The binder covers a largely helical surface of a putative zinc ribbon domain-containing protein from Methanobrevibacter. Glycines leave the target's backbone exposed in the middle of this patch, with hydrophobic side chains around them and polar amides at one end. The 88-residue minibinder meets this surface with three strands and a helix.

Target sequence: MGFCNSCGRPIVKTDYGTNADGSLNDEYCKDCFQNGEFTEPDITLEEMITRKTKEMMEKNPRLPENQATGITVGFIPGLKRWCPEEFWDDEF

Starting binder sequence: SIKMKLEEDEKGILKFRIQQGMRVLVISIREGEHKGEIKWFARLESYKKGGKKPLTAKDLMFDTLQEARDFSEENAKLLVEFFELEFQ

Co-folded model of the target and the binder:
Amino acid sequence: MGFCNSCGRPIVKTDYGTNADGSLNDEYCKDCFQNGEFTEPDITLEEMITRKTKEMMEKNPRLPENQATGITVGFIPGLKRWCPEEFWDDEF
Amino acid sequence: SIKMKLEEDEKGILKFRIQQGMRVLVISIREGEHKGEIKWFARLESYKKGGKKPLTAKDLMFDTLQEARDFSEENAKLLVEFFELEFQ
């Protein structure tokens, strides 16, 4: 089982996005990545965190918002879409 | 393997550091003031491993140190469980 490197949801092969040539892309889900493009190219990291926090609370009604926030802040920023390689250079 | 560590730095700030692979969360607890009252803030900072600058930061406010500590401990446990489920 893998996960979408844009929205963080678990994905299997039937969930994979598509490249521009129609082939499957196993790094992103079909809701986030179609025809080689992000379906929401302008969404920000903070907006994605907010959406996933709300989604997690809807799926887990007993989970407090503070705890859901901590999980999404801990998980989403490290996904490939949001974490370009230049941010982990020790020279900064 | 997931690493979780509670530490107090040289300035007396309590920190929870949770690391899984390239994902690092630091929860720092510090005293602050809100509308003239002493409050306790848990700052959640997400880092790429080896990074000097957080990818994002979020502040949560609590009435007492113990509430901030309890939140941070539970959140660290939940995050560890979340990372372990993603690696199953």

All structures and effects on binding described here are computed, and none comes from an experiment. Each round mutates the current lead, meaning the best design so far.

## Round 1: T56I

T56I, in strand 5 of the binder, is predicted to boost binding. Threonine touches the target's Pro77, whereas isoleucine reaches Leu45, Glu46 and Ile49. The larger, nonpolar side chain probably buries this mostly hydrophobic patch more fully. The variant becomes the current lead.

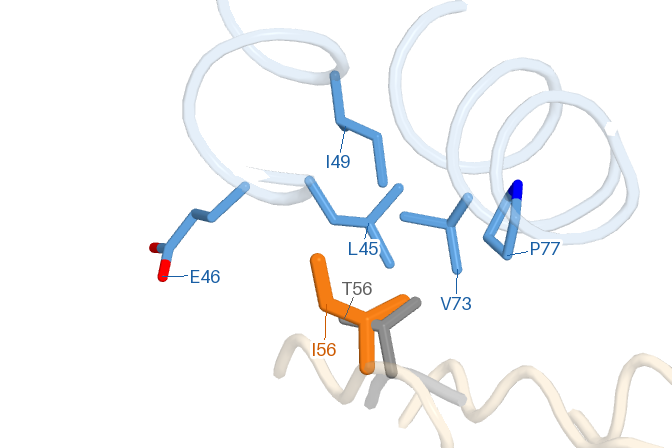
T56I, with the old side chain in gray, the new one in orange, and target Leu45, Glu46, Ile49, Val73 and Pro77 in blue. These views use one predicted model apiece and draw its polar contacts as dashes; the discussion ignores those that don't recur across predictions.

## Round 2: I56R

With I56R at the same position, predicted affinity is lower. Arginine forms a salt bridge with the target's Glu46 and touches Pro77, but gives up Leu45 and Ile49. The charge pair apparently cannot repay the lost hydrophobic contact, and Ile56 stays.

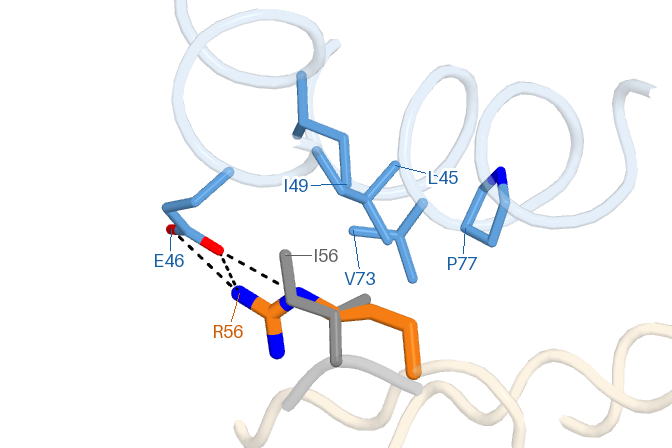
I56R beside target Leu45, Glu46, Ile49, Val73 and Pro77.

## Round 3: F82I

F82I, in the binder's helix, leaves predicted binding essentially unchanged. Phenylalanine lies against the target's Met56, Ile71 and Phe75, and isoleucine keeps all but Met56, suggesting that this contact is dispensable. The current lead retains Phe82.

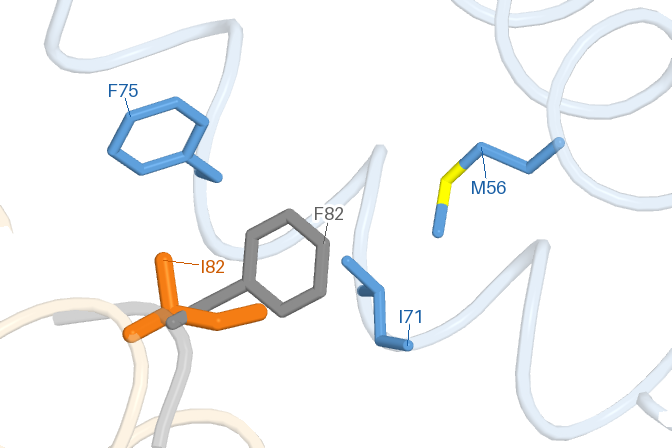
F82I with target Met56, Ile71 and Phe75.

## Round 4: F71Y

Predicted affinity is about the same after F71Y in the helix. Both rings rest on the target's Asn66 and Gln67, and tyrosine adds a hydrogen bond to the Asn66 backbone. The cost of stripping water from the hydroxyl may cancel that gain. The mutation is not kept.

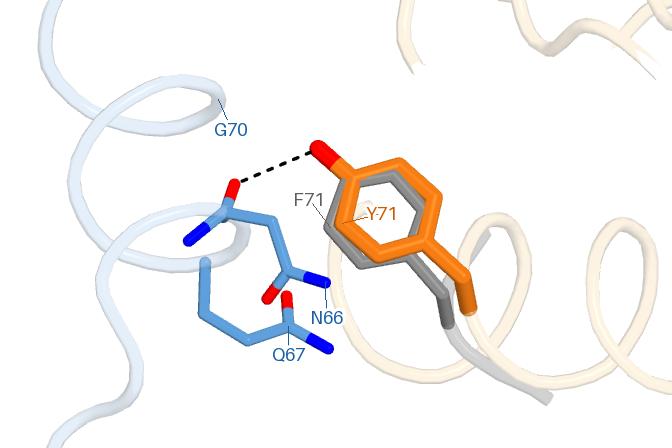
F71Y near target Asn66, Gln67 and Gly70.

## Round 5: F83E

The helix mutation F83E is predicted neither to stabilize nor to destabilize the complex. The ring's contact with the target's Phe75 disappears, and glutamate only grazes Phe3. The contacts do not explain why this loss is tolerated. Phe83 remains.

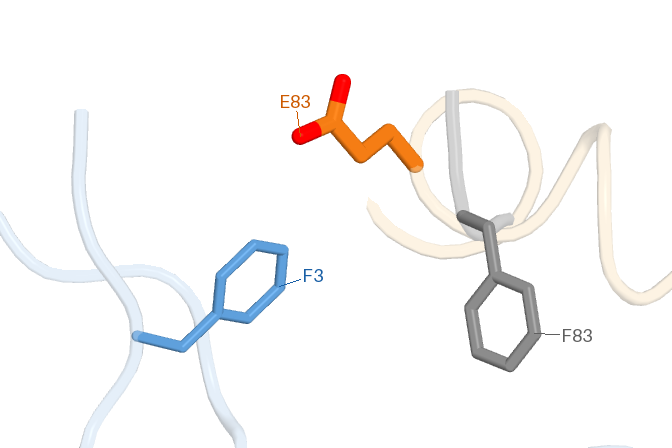
F83E and target Phe3, with the old binder superimposed on the new pose.

## Round 6: L78P

L78P, in the helix, is predicted to destabilize the complex. Leucine sits against the target's Gln67 and Ile71, while proline makes no lasting contact. Proline also lacks the backbone hydrogen that a helix relies on, so it may distort this segment. The current lead keeps Leu78.

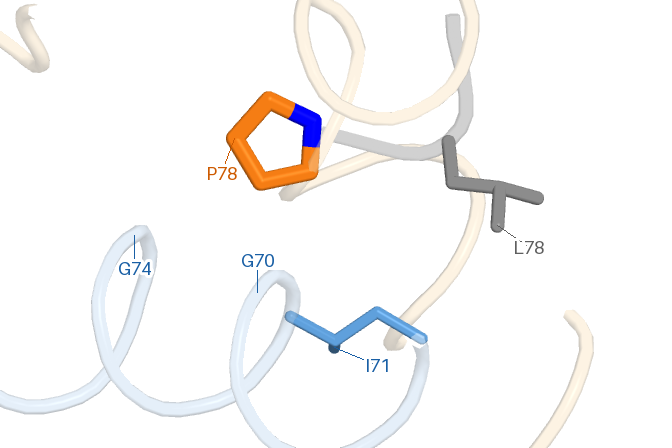
L78P with target Gly70, Ile71 and Gly74, the old binder overlaid on the new pose.

## Round 7: L25Q

Predicted binding is unchanged by L25Q in strand 3. Like leucine, glutamine covers the target's Gly74, and its amide forms no hydrogen bond with the target. The position seems to tolerate a polar side chain, but the mutation is not adopted.

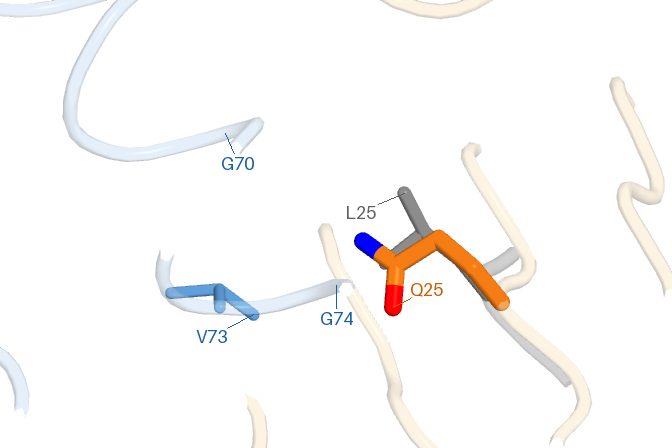
L25Q facing target Gly70, Val73 and Gly74.

## Round 8: F82M

The helix variant F82M is expected to bind about as well as the current lead. Methionine exchanges the target's Met56 and Ile71 for Phe3 while staying on Phe75. A flexible hydrophobic chain can apparently stand in for the ring, though without advantage, so Phe82 stays.

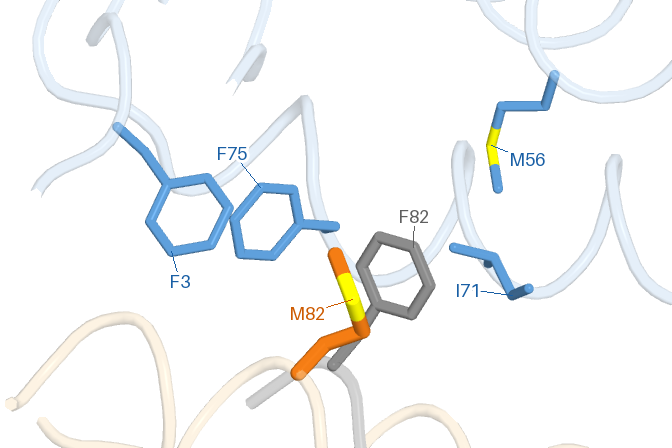
F82M among target Phe3, Met56, Ile71 and Phe75.

## Round 9: S46Q

S46Q, in strand 4, is predicted to diminish binding. Serine hydrogen-bonds to the backbone of the target's Val73 and touches Val73 and Pro77. Glutamine keeps Pro77 but shifts both its bond and its other contact to Gly74. The longer chain may fit poorly so close to the target, and it is rejected.

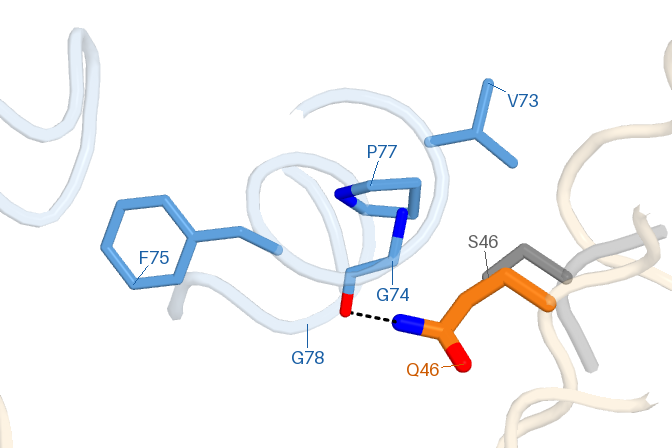
S46Q alongside target Val73, Gly74, Phe75, Pro77 and Gly78.

## Round 10: L25N

With L25N in strand 3, predicted affinity is much higher. Asparagine preserves leucine's contact with the target's Gly74 and adds a hydrogen bond to its backbone. Since glutamine makes no such bond, the shorter side chain probably holds the amide at a more suitable distance.

Other shifts may also matter: the binder's Arg23 gains a hydrogen bond to the backbone of target Phe75, while binder Ser46 and Leu44 let go of target Val73 and Gly70, respectively. Asn25 joins Ile56 in the current lead.

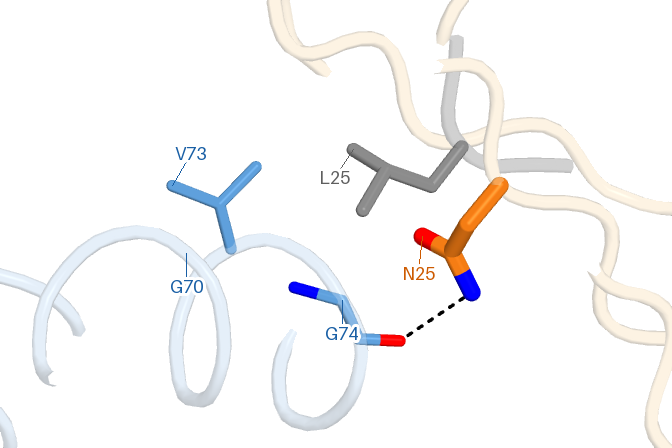
L25N facing target Gly70, Val73 and Gly74.

## Round 11: E86M

E86M, near the end of the helix, is predicted to stabilize the complex. Glutamate touches only the target's Phe3, whereas methionine spans Phe3 and Phe75, and binder Phe83 gains contact with target Gly74. A nonpolar chain likely suits these aromatic rings better than a carboxylate does. The current lead takes on Met86.

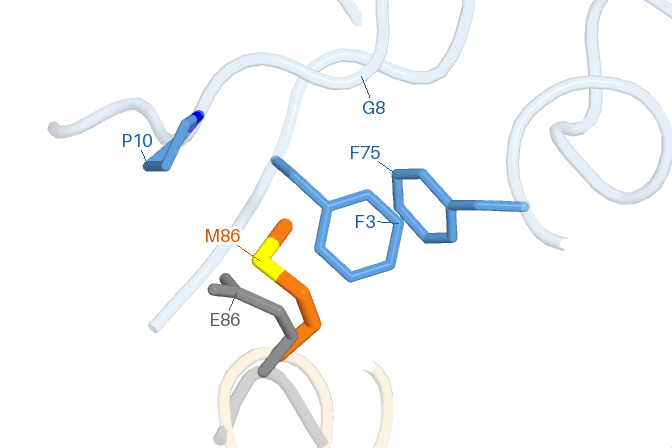
E86M with target Phe3, Gly8, Pro10 and Phe75.

## Round 12: F82Y

F82Y in the helix makes no appreciable difference to predicted binding. Tyrosine holds the ring's contacts with the target's Ile71 and Phe75 and adds Met56, again suggesting that Met56 contributes little. Phe82 is retained.

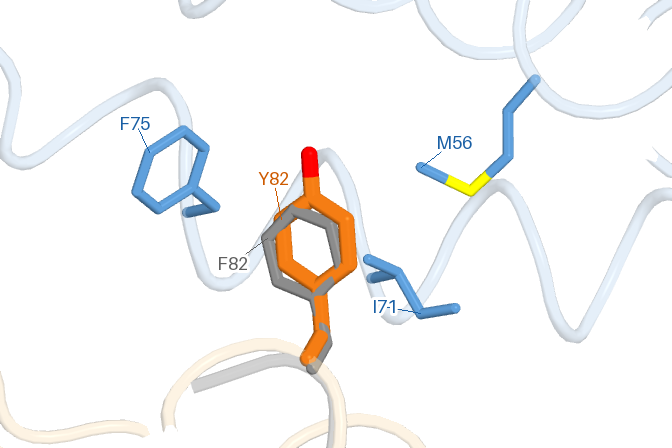
F82Y beside target Met56, Ile71 and Phe75.

## Round 13: N75K

The helix variant N75K is expected to be a much weaker binder. The binder's Asn75 touches target Gly70 and hydrogen-bonds to the side chain and backbone of Gln67, with its own backbone also bonding to Gln67. Lysine keeps most of this but loses the bond from the binder's backbone.

That bond is also lost in round 3 without penalty, so it is unlikely to be the whole explanation. Confining a long, charged side chain here may be the greater cost. Asn75 stays.

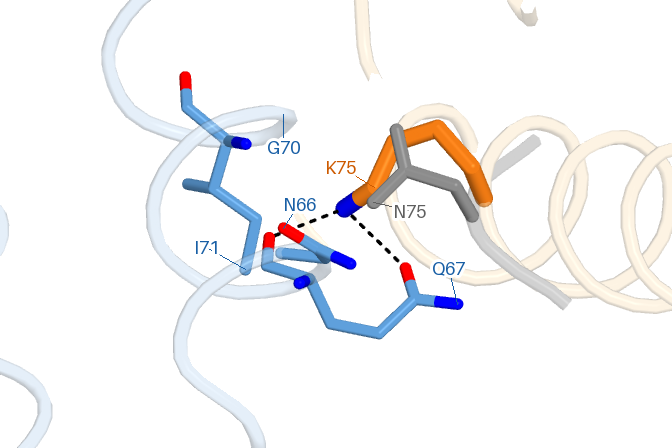
N75K against target Asn66, Gln67, Gly70 and Ile71.

## Round 14: N75P

Predicted binding is sharply reduced by N75P at the same position. The variant cannot be placed reliably on the target, so its contacts are unknown. Proline lacks the amide that asparagine offers to target Gln67 and probably disturbs the helix as well. The mutation is discarded.

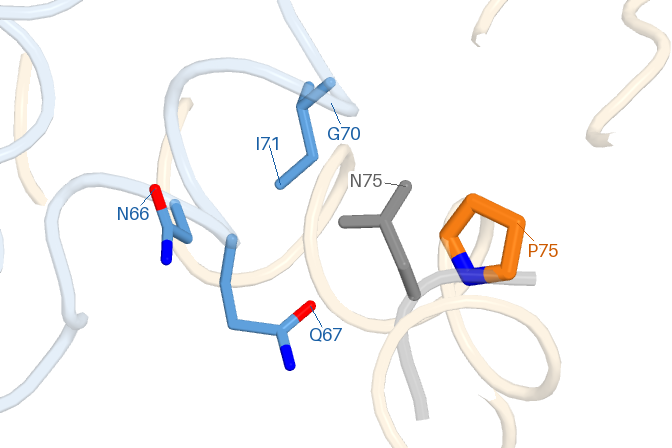
N75P superimposed on the earlier design's pose, with target Asn66, Gln67, Gly70 and Ile71.

## Round 15: F82I

F82I, now made in a binder containing Asn25 and Met86, is predicted to diminish binding. Isoleucine keeps the target's Ile71 but loses Phe75. The binder also loses the bond from its Asn75 backbone to target Gln67, and its Phe83 leaves target Gly74.

Every tolerated replacement at position 82, including isoleucine in round 3, still reaches Phe75, which suggests that this contact matters. The current lead keeps Phe82.

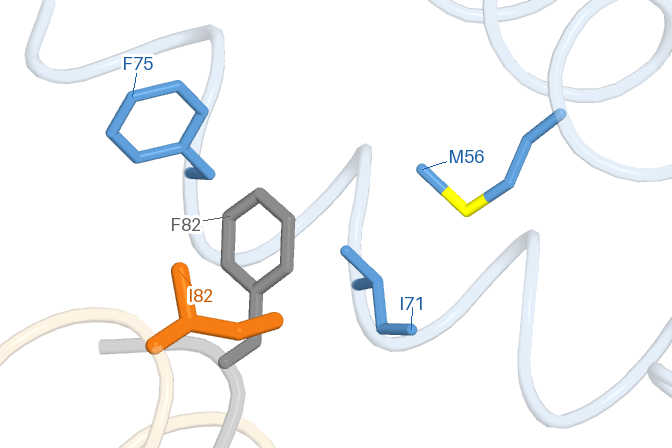
F82I near target Met56, Ile71 and Phe75.

## Round 16: L79F

L79F, in the helix, is predicted to destabilize the complex severely. Leucine rests on the target's Gly74, and phenylalanine touches Phe75 as well. However, binder Arg23 and Phe83 lose contact with target Gly78 and Gly74, respectively, so the bulkier ring may wedge the surfaces apart. Leu79 is kept.

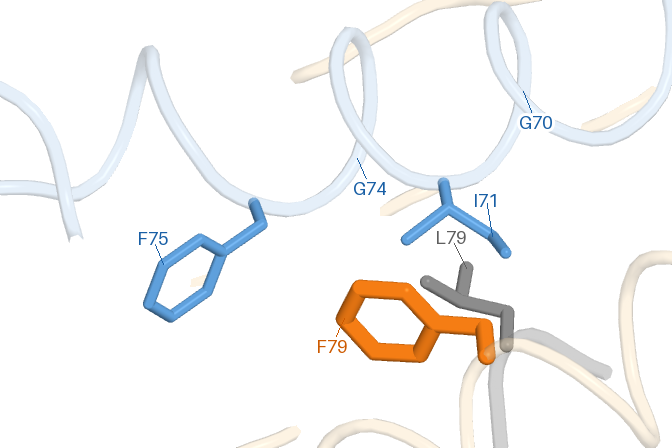
L79F with target Gly70, Ile71, Gly74 and Phe75.

## What the predictions favor

The best design overall combines T56I, L25N and E86M, and is expected to be a much stronger binder than the starting design.

Final binder sequence: SIKMKLEEDEKGILKFRIQQGMRVNVISIREGEHKGEIKWFARLESYKKGGKKPLIAKDLMFDTLQEARDFSEENAKLLVEFFELMFQ

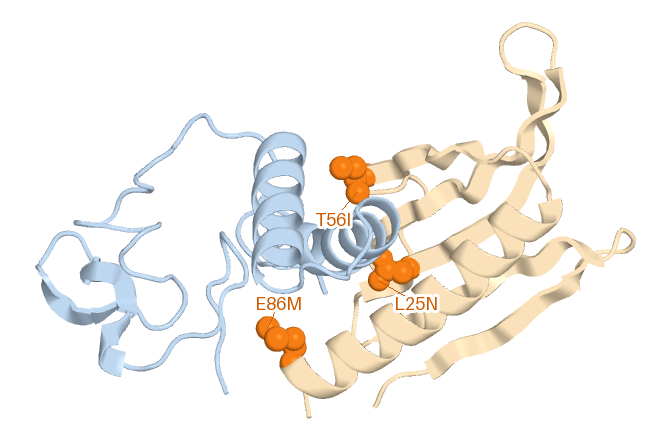
The final complex, with the target in pale blue, the binder in pale orange and the side chains that differ from the start as orange spheres.

Along the target helix that bears Gln67 and Gly74, the predictions favor compact polar side chains on the binder: Asn25 to bond with the Gly74 backbone, Asn75 to engage Gln67, and a small Ser46 beside Pro77. Around these they favor hydrophobic coverage, with binder Ile56 on the target's Leu45 and Ile49, Leu78 against Gln67, Leu79 over Gly74, and Met86 across Phe3 and Phe75. Binder position 82 accepts several hydrophobic or aromatic side chains as long as they reach target Phe75, and positions 71 and 83 tolerate the replacements tried.

The predictions disfavor proline at binder helix positions 75 and 78, long positively charged side chains at 56 and 75, and extra bulk at 46 and 79, even when the substitution brings a new contact.